# Reading a minibinder interface on a DUF3343 domain protein, one mutation at a time

The surface that this binder covers is a mostly greasy patch with a few polar spots. One target helix supplies threonine, alanine, methionine and tyrosine side chains, plus a glutamate that carries negative charge. Beside it, strands and loops add isoleucine, proline and valine. The target is the DUF3343 domain-containing protein from a Clostridiaceae bacterium, and the binder is a minibinder of 87 residues that lays two helices across the patch. The structures and binding effects described here are plausible, but all are computed and none is measured.

Target sequence: MEQQPEKKVNYVFLPDTASVMALYEVVHGASIRCTIAPTPREADHCCGVCLIFEDDTMQNKIRELAEAHAIPIDAFWSQSDRNDPERYRFC

Starting design: SKSLIKALFEAFLDDILSEVVKMEPDIQDKIFPVLLKIRKIVKENKDKSPEEVIKKIKKELKKELENTKDEELKKIIKKMIKDVENQ

The predicted pose of the binder on its target:
Amino acid sequence: MEQQPEKKVNYVFLPDTASVMALYEVVHGASIRCTIAPTPREADHCCGVCLIFEDDTMQNKIRELAEAHAIPIDAFWSQSDRNDPERYRFC
Amino acid sequence: SKSLIKALFEAFLDDILSEVVKMEPDIQDKIFPVLLKIRKIVKENKDKSPEEVIKKIKKELKKELENTKDEELKKIIKKMIKDVENQ
Repeated sequence: MEQQPEKKVNYVFLPDTASVMALYEVVHGASIRCTIAPTPREADHCCGVCLIFEDDTMQNKIRELAEAHAIPIDAFWSQSDRNDPERYRFC
Repeated sequence: SKSLIKALFEAFLDDILSEVVKMEPDIQDKIFPVLLKIRKIVKENKDKSPEEVIKKIKKELKKELENTKDEELKKIIKKMIKDVENQ
């Protein structure tokens, strides 16, 4: 059983795969640790992949990078947050 | 032609990413940079025909294949080459 310890995992949800790759390119190119992961099934949109990052002090920098490159972000979300089913009802 | 290239790359991305995100993290770390190189090729050549862009992508993937010793990564890159040919 995969009871890994608590890890601070932050999610970035984007409208499509191209946006996920675009943000990954910019964030990774700025030397911010991130990766692409499956979107949780109960999450808020159609795109099956999302960006994840561990260092929550980087959230504002990621937002700024996305804005500077006209990359749309649907939401920021923490893994340790409880479910928010209202978010995926509009996808 | 710009719309066609974008549509082809999005379909390619959807297929590959859905597979790659299920793989071992160390393989993902090696594949995502390759996907970024492909994305760059698409962006830099959006004025070209789809056939020219596909050829450039295949050339880059073959270069990556020759430069890697990881057997699992080789399998994935070969699959990417086949997938690009089917676009």

In the starting design, helix 1 of the binder sets Leu13 and Leu17 against target Met21, while Val21 reaches target Ile36, Ala37, Pro38 and Val49. Binder Asp14 hydrogen-bonds to target Thr17. From helix 2, Phe32 lies on target Tyr24 and Ile36, Leu36 covers Met21, Tyr24 and Glu25, and Arg39 forms a salt bridge with target Glu25. This design is the first template. Each candidate below mutates the current template, and a candidate that is predicted to be better replaces it.

1. What happens when Glu10 to Leu and Leu17 to Gln on helix 1 are combined with Arg39 to Asp on helix 2? The predicted effect is strongly negative, and the template stays. In the template, the Arg39 side chain hydrogen-bonds to the backbone of target Ala18, rests on Ala22 and pairs with target Glu25. Leu17 covers target Met21 and Val49, while Glu10 only grazes Ala18. The candidate's pose is too uncertain for its new contacts to be read. Asp39 probably hurts by setting negative charge near target Glu25, but the three mutations cannot be separated.

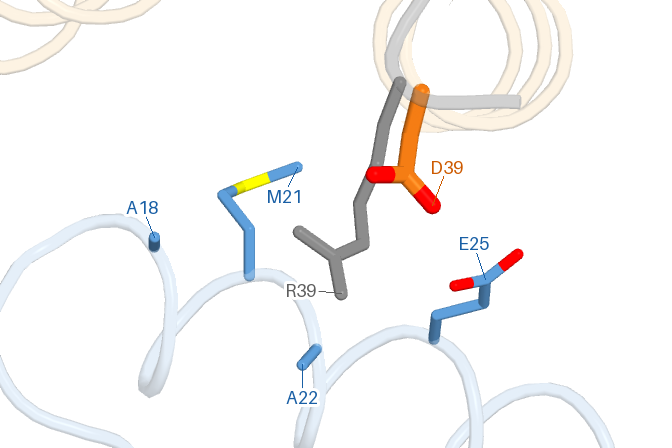
Close-up of Arg39 to Asp laid onto the template's pose, with the old side chain gray, the new one orange, and target Ala18, Met21, Ala22 and Glu25 blue. Only one of the repeated predictions is pictured each time, with dashes for its possible hydrogen bonds; some don't hold up in repeat predictions, and the text doesn't count them.

2. Can the template take Leu13 to Tyr on helix 1 together with Leu36 to Val and Arg39 to Ala on helix 2? This candidate is inferior by the score, a predicted loss of ordinary size, so the template is kept. Leu13 sits against target Thr17 and Met21, Leu36 against Met21, Tyr24 and Glu25, and Arg39 holds its salt bridge with Glu25. No trustworthy placement is predicted for the replacements. Alanine has no charge to offer target Glu25, which may be part of the cost, though the changes at 13 and 36 may matter as much.

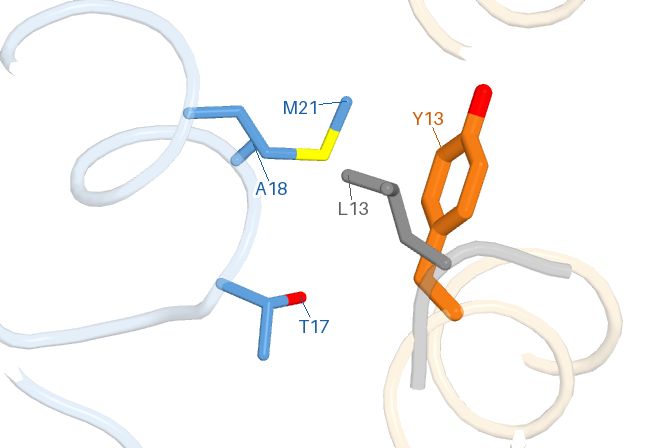
Close-up of Leu13 to Tyr, with target Thr17, Ala18 and Met21.

3. How does helix 2 fare with Phe32 to His and Leu36 to Ile? The pair is predicted to be damaging, and the template does not change. Phe32 covers target Tyr24 and Ile36, and its neighbor Leu36 covers Met21, Tyr24 and Glu25. The model gives no dependable position for either new side chain. Histidine is more polar than phenylalanine, so it is perhaps less at home against Ile36. Isoleucine is as greasy as leucine but differently shaped, and its share of the loss is unknown.

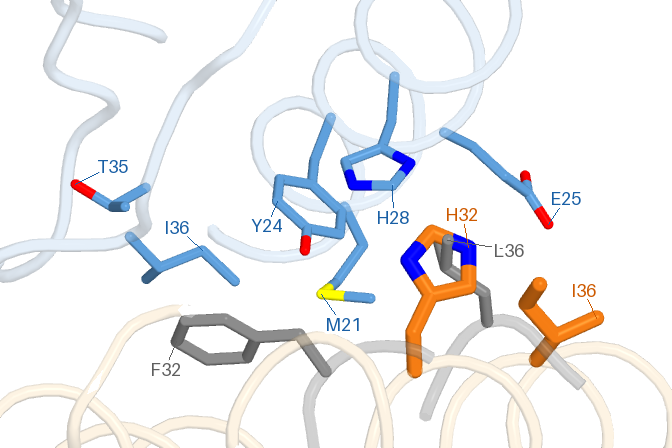
Close-up of Phe32 to His and Leu36 to Ile, with target Met21, Tyr24, Glu25, His28, Thr35 and Ile36.

4. What do Leu35 to Glu and Arg39 to Gln do, both on helix 2? Their predicted effect is negative, and the template remains in place. Leu35 lies at the edge of the interface, just reaching target Met21, whereas Arg39 is tied to Ala18, Ala22 and Glu25. Once again the candidate's pose is not reliable enough to show what replaces these contacts. Glutamine is polar but uncharged, so a salt bridge with target Glu25 is no longer possible. That may explain part of the loss, with Glu35 as the other suspect.

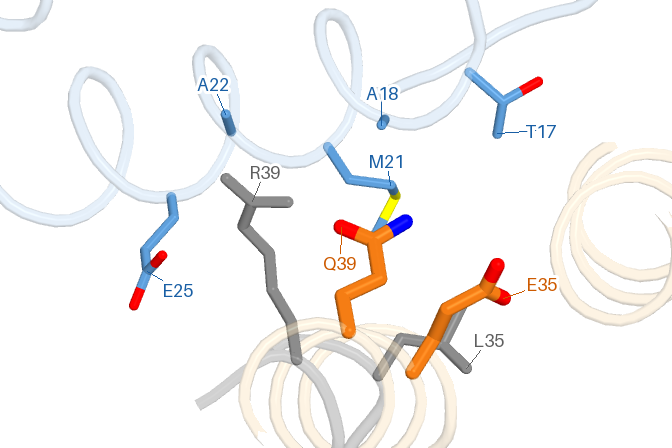
Close-up of Leu35 to Glu and Arg39 to Gln, with target Thr17, Ala18, Met21, Ala22 and Glu25.

5. And if Arg39 to Gln is joined instead by Leu13 to Lys on helix 1? By the score this candidate is predicted to be inferior, and the template carries on unchanged. Leu13 is a greasy contact for target Thr17 and Met21, and Arg39 is the charged partner of target Glu25. The prediction does not settle on a pose, so the fate of both contacts is unclear. Lysine puts a charge where leucine met the methionine, a plausible source of trouble, but the mutation at 39 is present too.

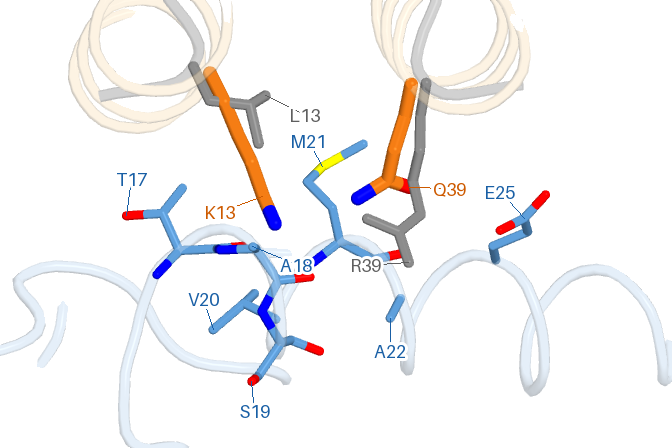
Close-up of Leu13 to Lys and Arg39 to Gln laid onto the template's pose, with target Thr17, Ala18, Ser19, Val20, Met21, Ala22 and Glu25.

6. Could the polar contacts be rewritten with Asp14 to Thr on helix 1, and Gln28 to Arg and Arg39 to Glu on helix 2? The candidate is predicted to be damaging, and the template holds. Asp14 hydrogen-bonds to target Thr17, Gln28 lightly meets target Thr35, and Arg39 pairs with target Glu25. None of the new contacts can be read with confidence. Glu39 would bring like charge toward Glu25, which probably contributes, although the mutations at 14 and 28 are not tested apart from it.

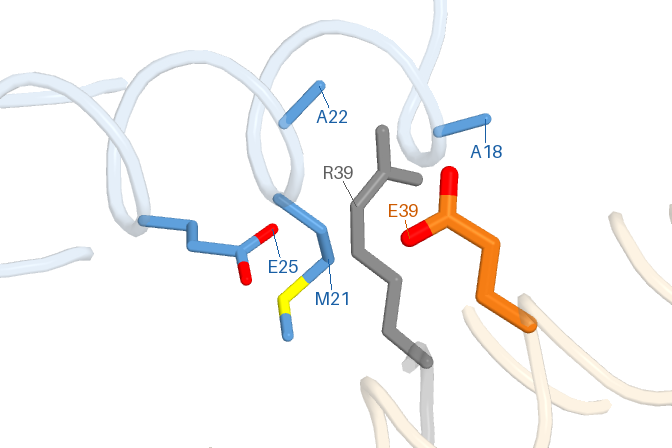
Close-up of Arg39 to Glu, with target Ala18, Met21, Ala22 and Glu25.

7. Do Lys40 to Arg on helix 2 and Asp47 to Gly in the following loop make a difference? Both are predicted to be tolerated, with essentially no change, and the template is retained. Neither Lys40 nor Asp47 holds a steady contact with the target, and neither do their replacements. With nothing at the interface gained or lost, a neutral result is unsurprising. Arginine also keeps the positive charge of lysine.

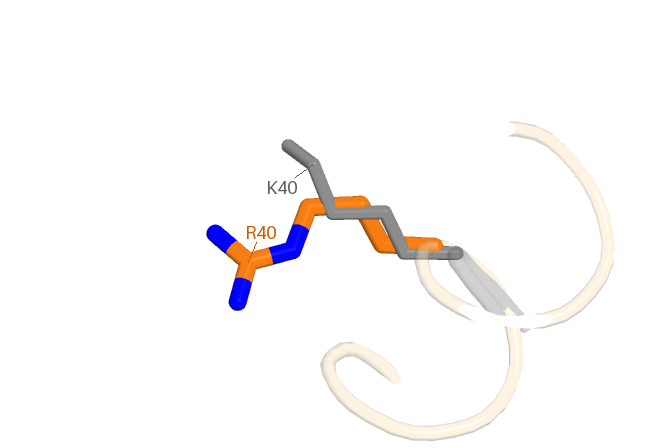
Close-up of Lys40 to Arg, where no target residue is close enough to be drawn.

8. What about Pro25 to Glu, near the start of helix 2, with Thr68 to Ala in a distant loop? The pair is predicted to be advantageous, so both mutations enter the template. Neither original residue has a steady contact with the target, and at this stage neither replacement gains one. The contacts therefore do not explain the improvement, and nothing shows which of the two mutations brings it.

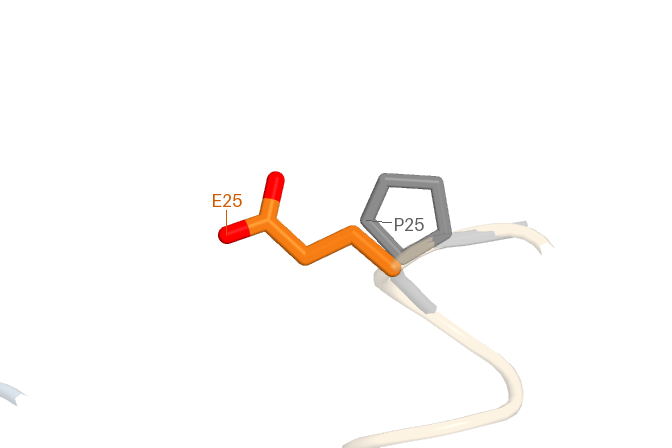
Close-up of Pro25 to Glu, where no target residue is close enough to be drawn.

9. How does the new template respond to Asp14 to Glu and Leu17 to Gly on helix 1? The predicted effect is strongly negative, and neither mutation is kept. Asp14 hydrogen-bonds to target Thr17, while Leu17 now rests on Thr17 and Met21. The candidate has no well-defined predicted pose. Glycine has no side chain with which to cover Met21, a likely reason for the damage. Glu14 keeps the charge of aspartate on a longer side chain, and its part in the result stays open.

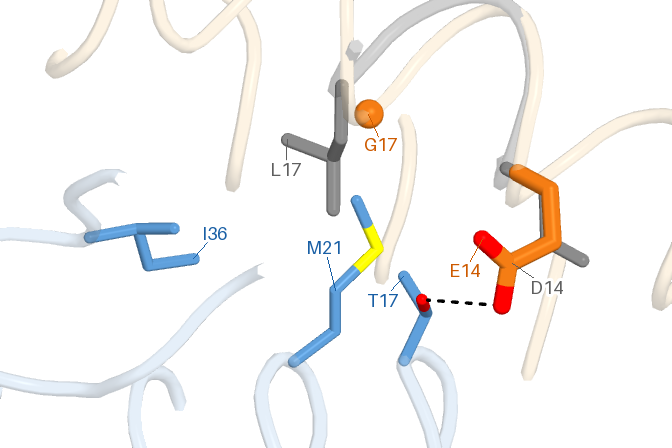
Close-up of Asp14 to Glu and Leu17 to Gly, with target Thr17, Met21 and Ile36.

10. What follows from Glu10 to Lys and Leu13 to Ser, one turn apart on helix 1? This candidate is inferior in the prediction, and the template is left as it was. Here the modelled contacts can be compared. Glu10 lies against target Ala18 and Leu13 against Thr17 and Met21, but neither Lys10 nor Ser13 keeps a steady hold on the target. Serine is small and polar, so it probably cannot replace the greasy contact of leucine. How much Lys10 adds to the loss is not known.

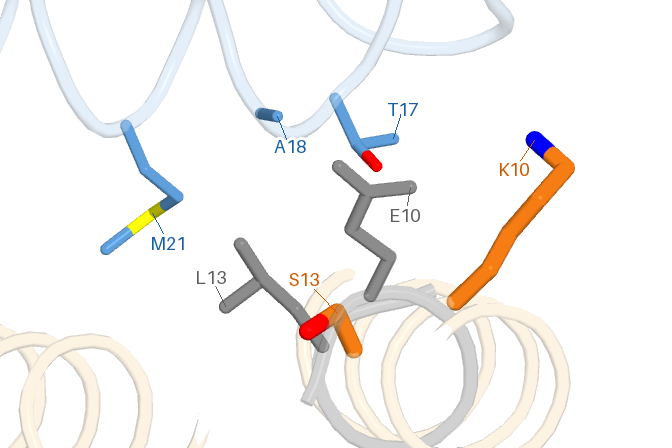
Close-up of Glu10 to Lys and Leu13 to Ser, with target Thr17, Ala18 and Met21.

11. Can rings stand in for leucines on helix 1, with Leu13 to His and Leu17 to Tyr? The two together are predicted to be severely damaging, and the template keeps its leucines. Both side chains rest on target Thr17 and Met21, side by side along the helix. With the rings in place, the model finds no position it can support. Both rings are bulkier than a small polar residue but less purely greasy than leucine, which may suit Met21 poorly. Which ring does more harm cannot be told.

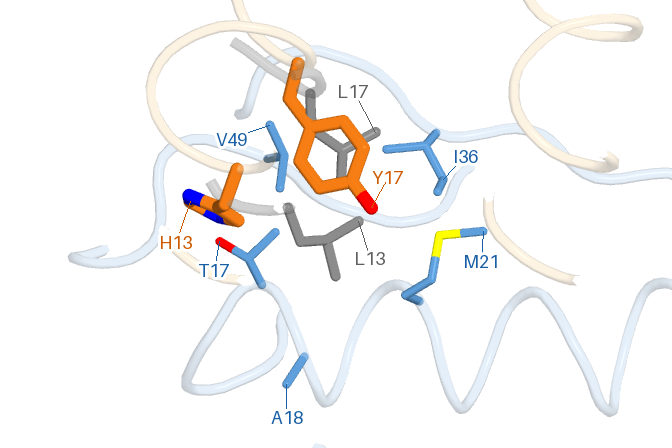
Close-up of Leu13 to His and Leu17 to Tyr laid onto the template's pose, with target Thr17, Ala18, Met21, Ile36 and Val49.

12. What does Glu10 to Gln do on its own? It is superior by the score, a predicted gain that belongs to this mutation alone, and Gln10 joins the template. Glu10 rests on target Ala18. Gln10 keeps that contact, and its backbone also hydrogen-bonds to target Thr17. The side chain is almost the same size but has lost its negative charge. With target Asp16 close by, less repulsion between like charges is a reasonable explanation.

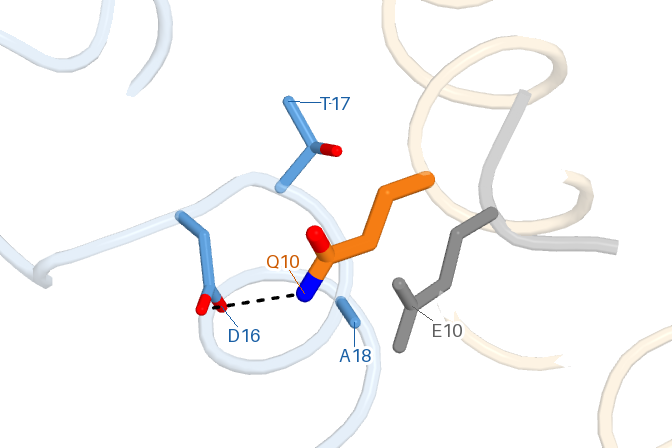
Close-up of Glu10 to Gln, with target Asp16, Thr17 and Ala18.

13. Is there room for change on helix 2 with Phe32 to Leu and Pro33 to Asp? The predicted effect is positive, and the template takes up both. Phe32 covers target Tyr24 and Ile36; Leu32 covers these and Met21 as well. Pro33 has no steady contact, while Asp33 lightly meets Tyr24 and His28. Elsewhere, Leu17 gains target Met21, Val20 gains Ile36, and Gln28 gains a hydrogen bond to Thr35. The smaller, flexible leucine may let the helices settle closer, but the credit is shared with Asp33.

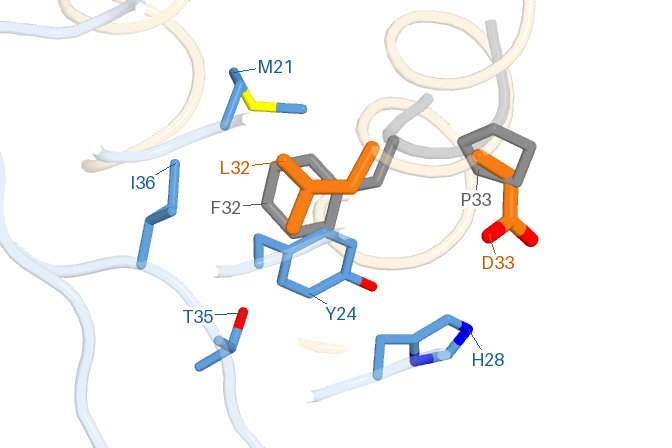
Close-up of Phe32 to Leu and Pro33 to Asp, with target Met21, Tyr24, His28, Thr35 and Ile36.

14. Do Val21 to Ile and Lys22 to His, at the far end of helix 1, alter the outcome? They are predicted to be tolerated, the score is about level, and the template is not replaced. Val21 covers target Ile36, Ala37, Pro38 and Val49, and Ile21 covers the same residues. Lys22 has no steady contact, and His22 merely brushes Pro38. Valine and isoleucine are both greasy and similar in shape, which fits a neutral result.

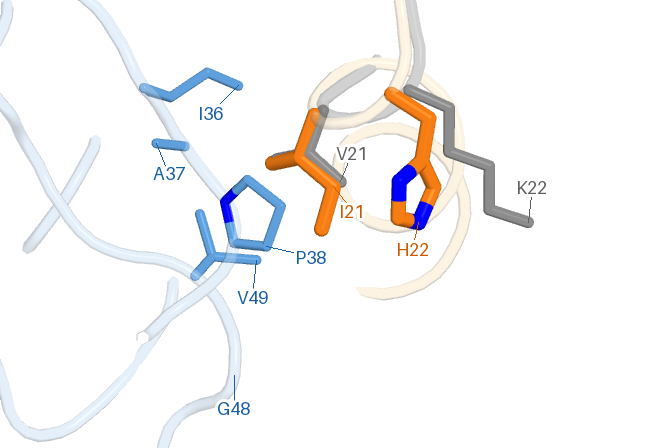
Close-up of Val21 to Ile and Lys22 to His, with target Ile36, Ala37, Pro38, Gly48 and Val49.

15. What if Val21 to Ile comes with Asp29 to Glu on helix 2 instead? Again the prediction shows no real change, and the template stands. Ile21 keeps the contacts of Val21. Asp29 forms a salt bridge with target Arg33, whereas Glu29 loses it and only skims Tyr24 and His28. That salt bridge may therefore contribute little, although a small gain from Ile21 could be hiding a small loss.

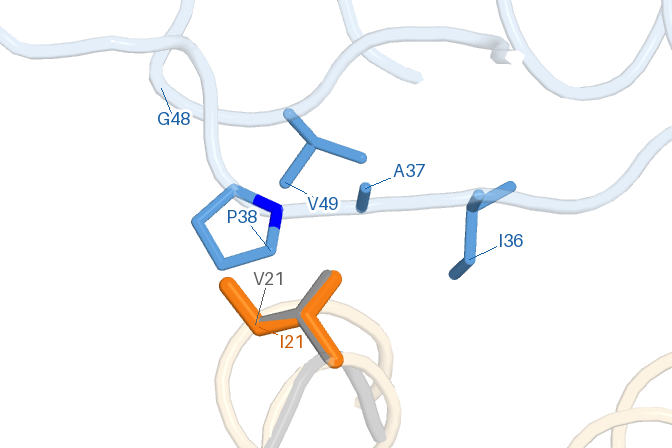
Close-up of Val21 to Ile, with target Ile36, Ala37, Pro38, Gly48 and Val49.

16. Can Leu36 to Tyr, tested alone on helix 2, serve at the center of the patch? It is predicted to be highly damaging, and Leu36 stays in the template. Leucine here covers target Met21, Tyr24 and Glu25. With tyrosine, the predicted pose is no longer dependable. The larger, partly polar ring probably does not fit the space that leucine fills. No other mutation is present, so the loss belongs to this one.

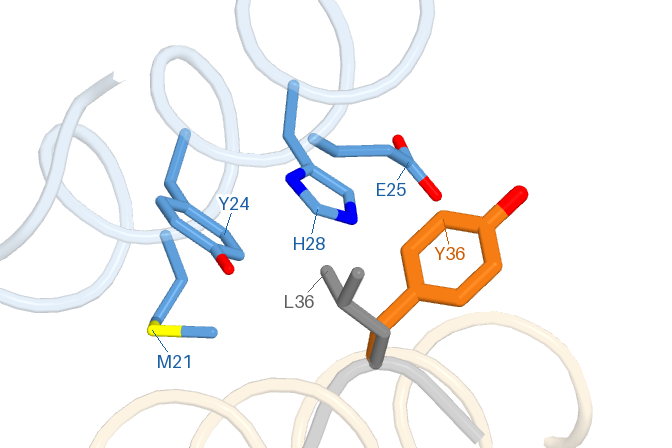
Close-up of Leu36 to Tyr laid onto the template's pose, with target Met21, Tyr24, Glu25 and His28.

17. What comes of Phe9 to Tyr and Val21 to Ile on helix 1 together with Asp29 to Leu on helix 2? The trio is predicted to be advantageous, and all three mutations pass into the template. Phe9 has no steady contact, but Tyr9 rests on target Ala18. Ile21 matches Val21. Leu29 gives up the salt bridge with target Arg33 and lightly touches Tyr24, Cys34 and Thr35, while the Gln28 side chain gains a hydrogen bond to the backbone of Ile36. Since Ile21 made no difference in two other pairings, the gain more likely comes from Tyr9, Leu29 or both.

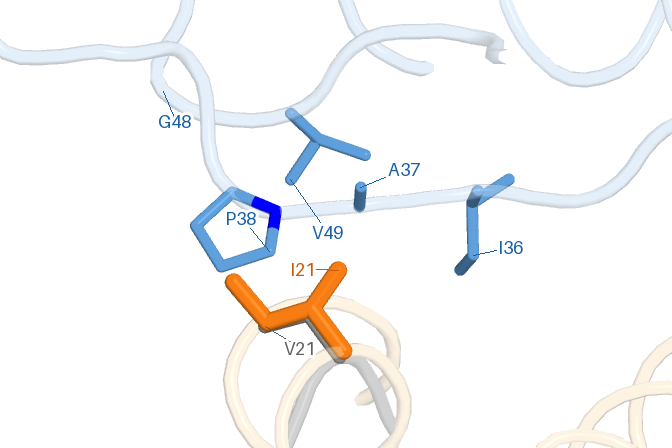
Close-up of Val21 to Ile, with target Ile36, Ala37, Pro38, Gly48 and Val49.

18. How does the template take Leu13 to Asn on helix 1 and Leu32 to Phe on helix 2? The predicted effect is strongly negative, and both leucines remain. Leu13 now covers target Thr17, Ala18 and Met21, and Leu32 covers Met21, Tyr24 and Ile36. The candidate's pose cannot be trusted. Phenylalanine already occupied position 32 in the starting design, so the polar Asn13 is the likelier culprit, though no variant separates the two.

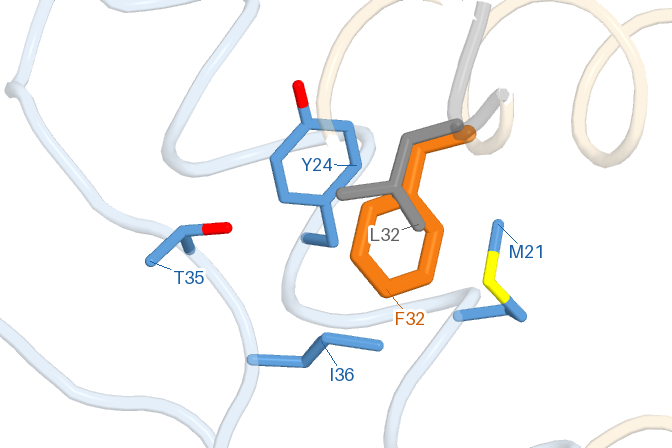
Close-up of Leu32 to Phe laid onto the template's pose, with target Met21, Tyr24, Thr35 and Ile36.

The overall best is the template that emerged from the trio at 9, 21 and 29. It is predicted to be far superior to the starting design, and its modelled interface is confident.

Final design: SKSLIKALYQAFLDDILSEVIKMEEDIQLKILDVLLKIRKIVKENKDKSPEEVIKKIKKELKKELENAKDEELKKIIKKMIKDVENQ

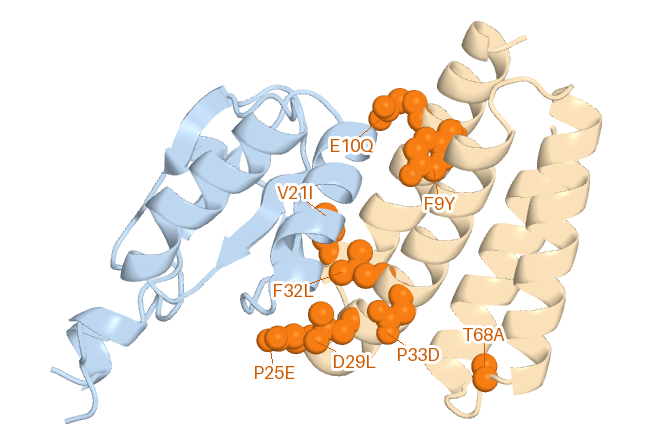
The whole final complex, with the target pale blue, the binder pale orange, and the side chains that differ from the starting design shown as orange spheres.

What does this target want from a binder? The predictions favor a greasy core facing target Met21, built from leucines at binder positions 13, 17, 32 and 36. At 13 and 17, every polar, charged, ring-bearing or missing side chain tried went with a loss, though always in company. At 36, tyrosine failed alone, while valine and isoleucine failed only alongside other mutations. Leucine at 32 arrived with Asp33, so its own value is likely rather than shown. Position 21 needs a branched greasy side chain against Ile36, Ala37, Pro38 and Val49, and valine and isoleucine appear equally good.

Around that core, the predictions favor a few well-placed polar groups. Arg39 faces target Glu25, and neutral or acidic replacements all accompanied losses, so a positive charge is the sensible choice there. Lys43 also pairs with Glu25 in the final model, but it was never varied. Asp14 is best left to bond with Thr17, since both threonine and glutamate came with losses. Gln10 has the clearest support of any gain, having been tested alone: near target Asp16, a neutral polar side chain is preferred to an acidic one. Gln28, which bonds to Thr35 and the backbone of Ile36, is also worth keeping.

The things to avoid are acidic groups near Glu25 or Asp16, and polar or oversized side chains over Met21. Positions without steady contacts, such as 40 and 47, accept change, and the gain with Glu25 and Ala68 on the binder is a reminder that contacts do not explain everything.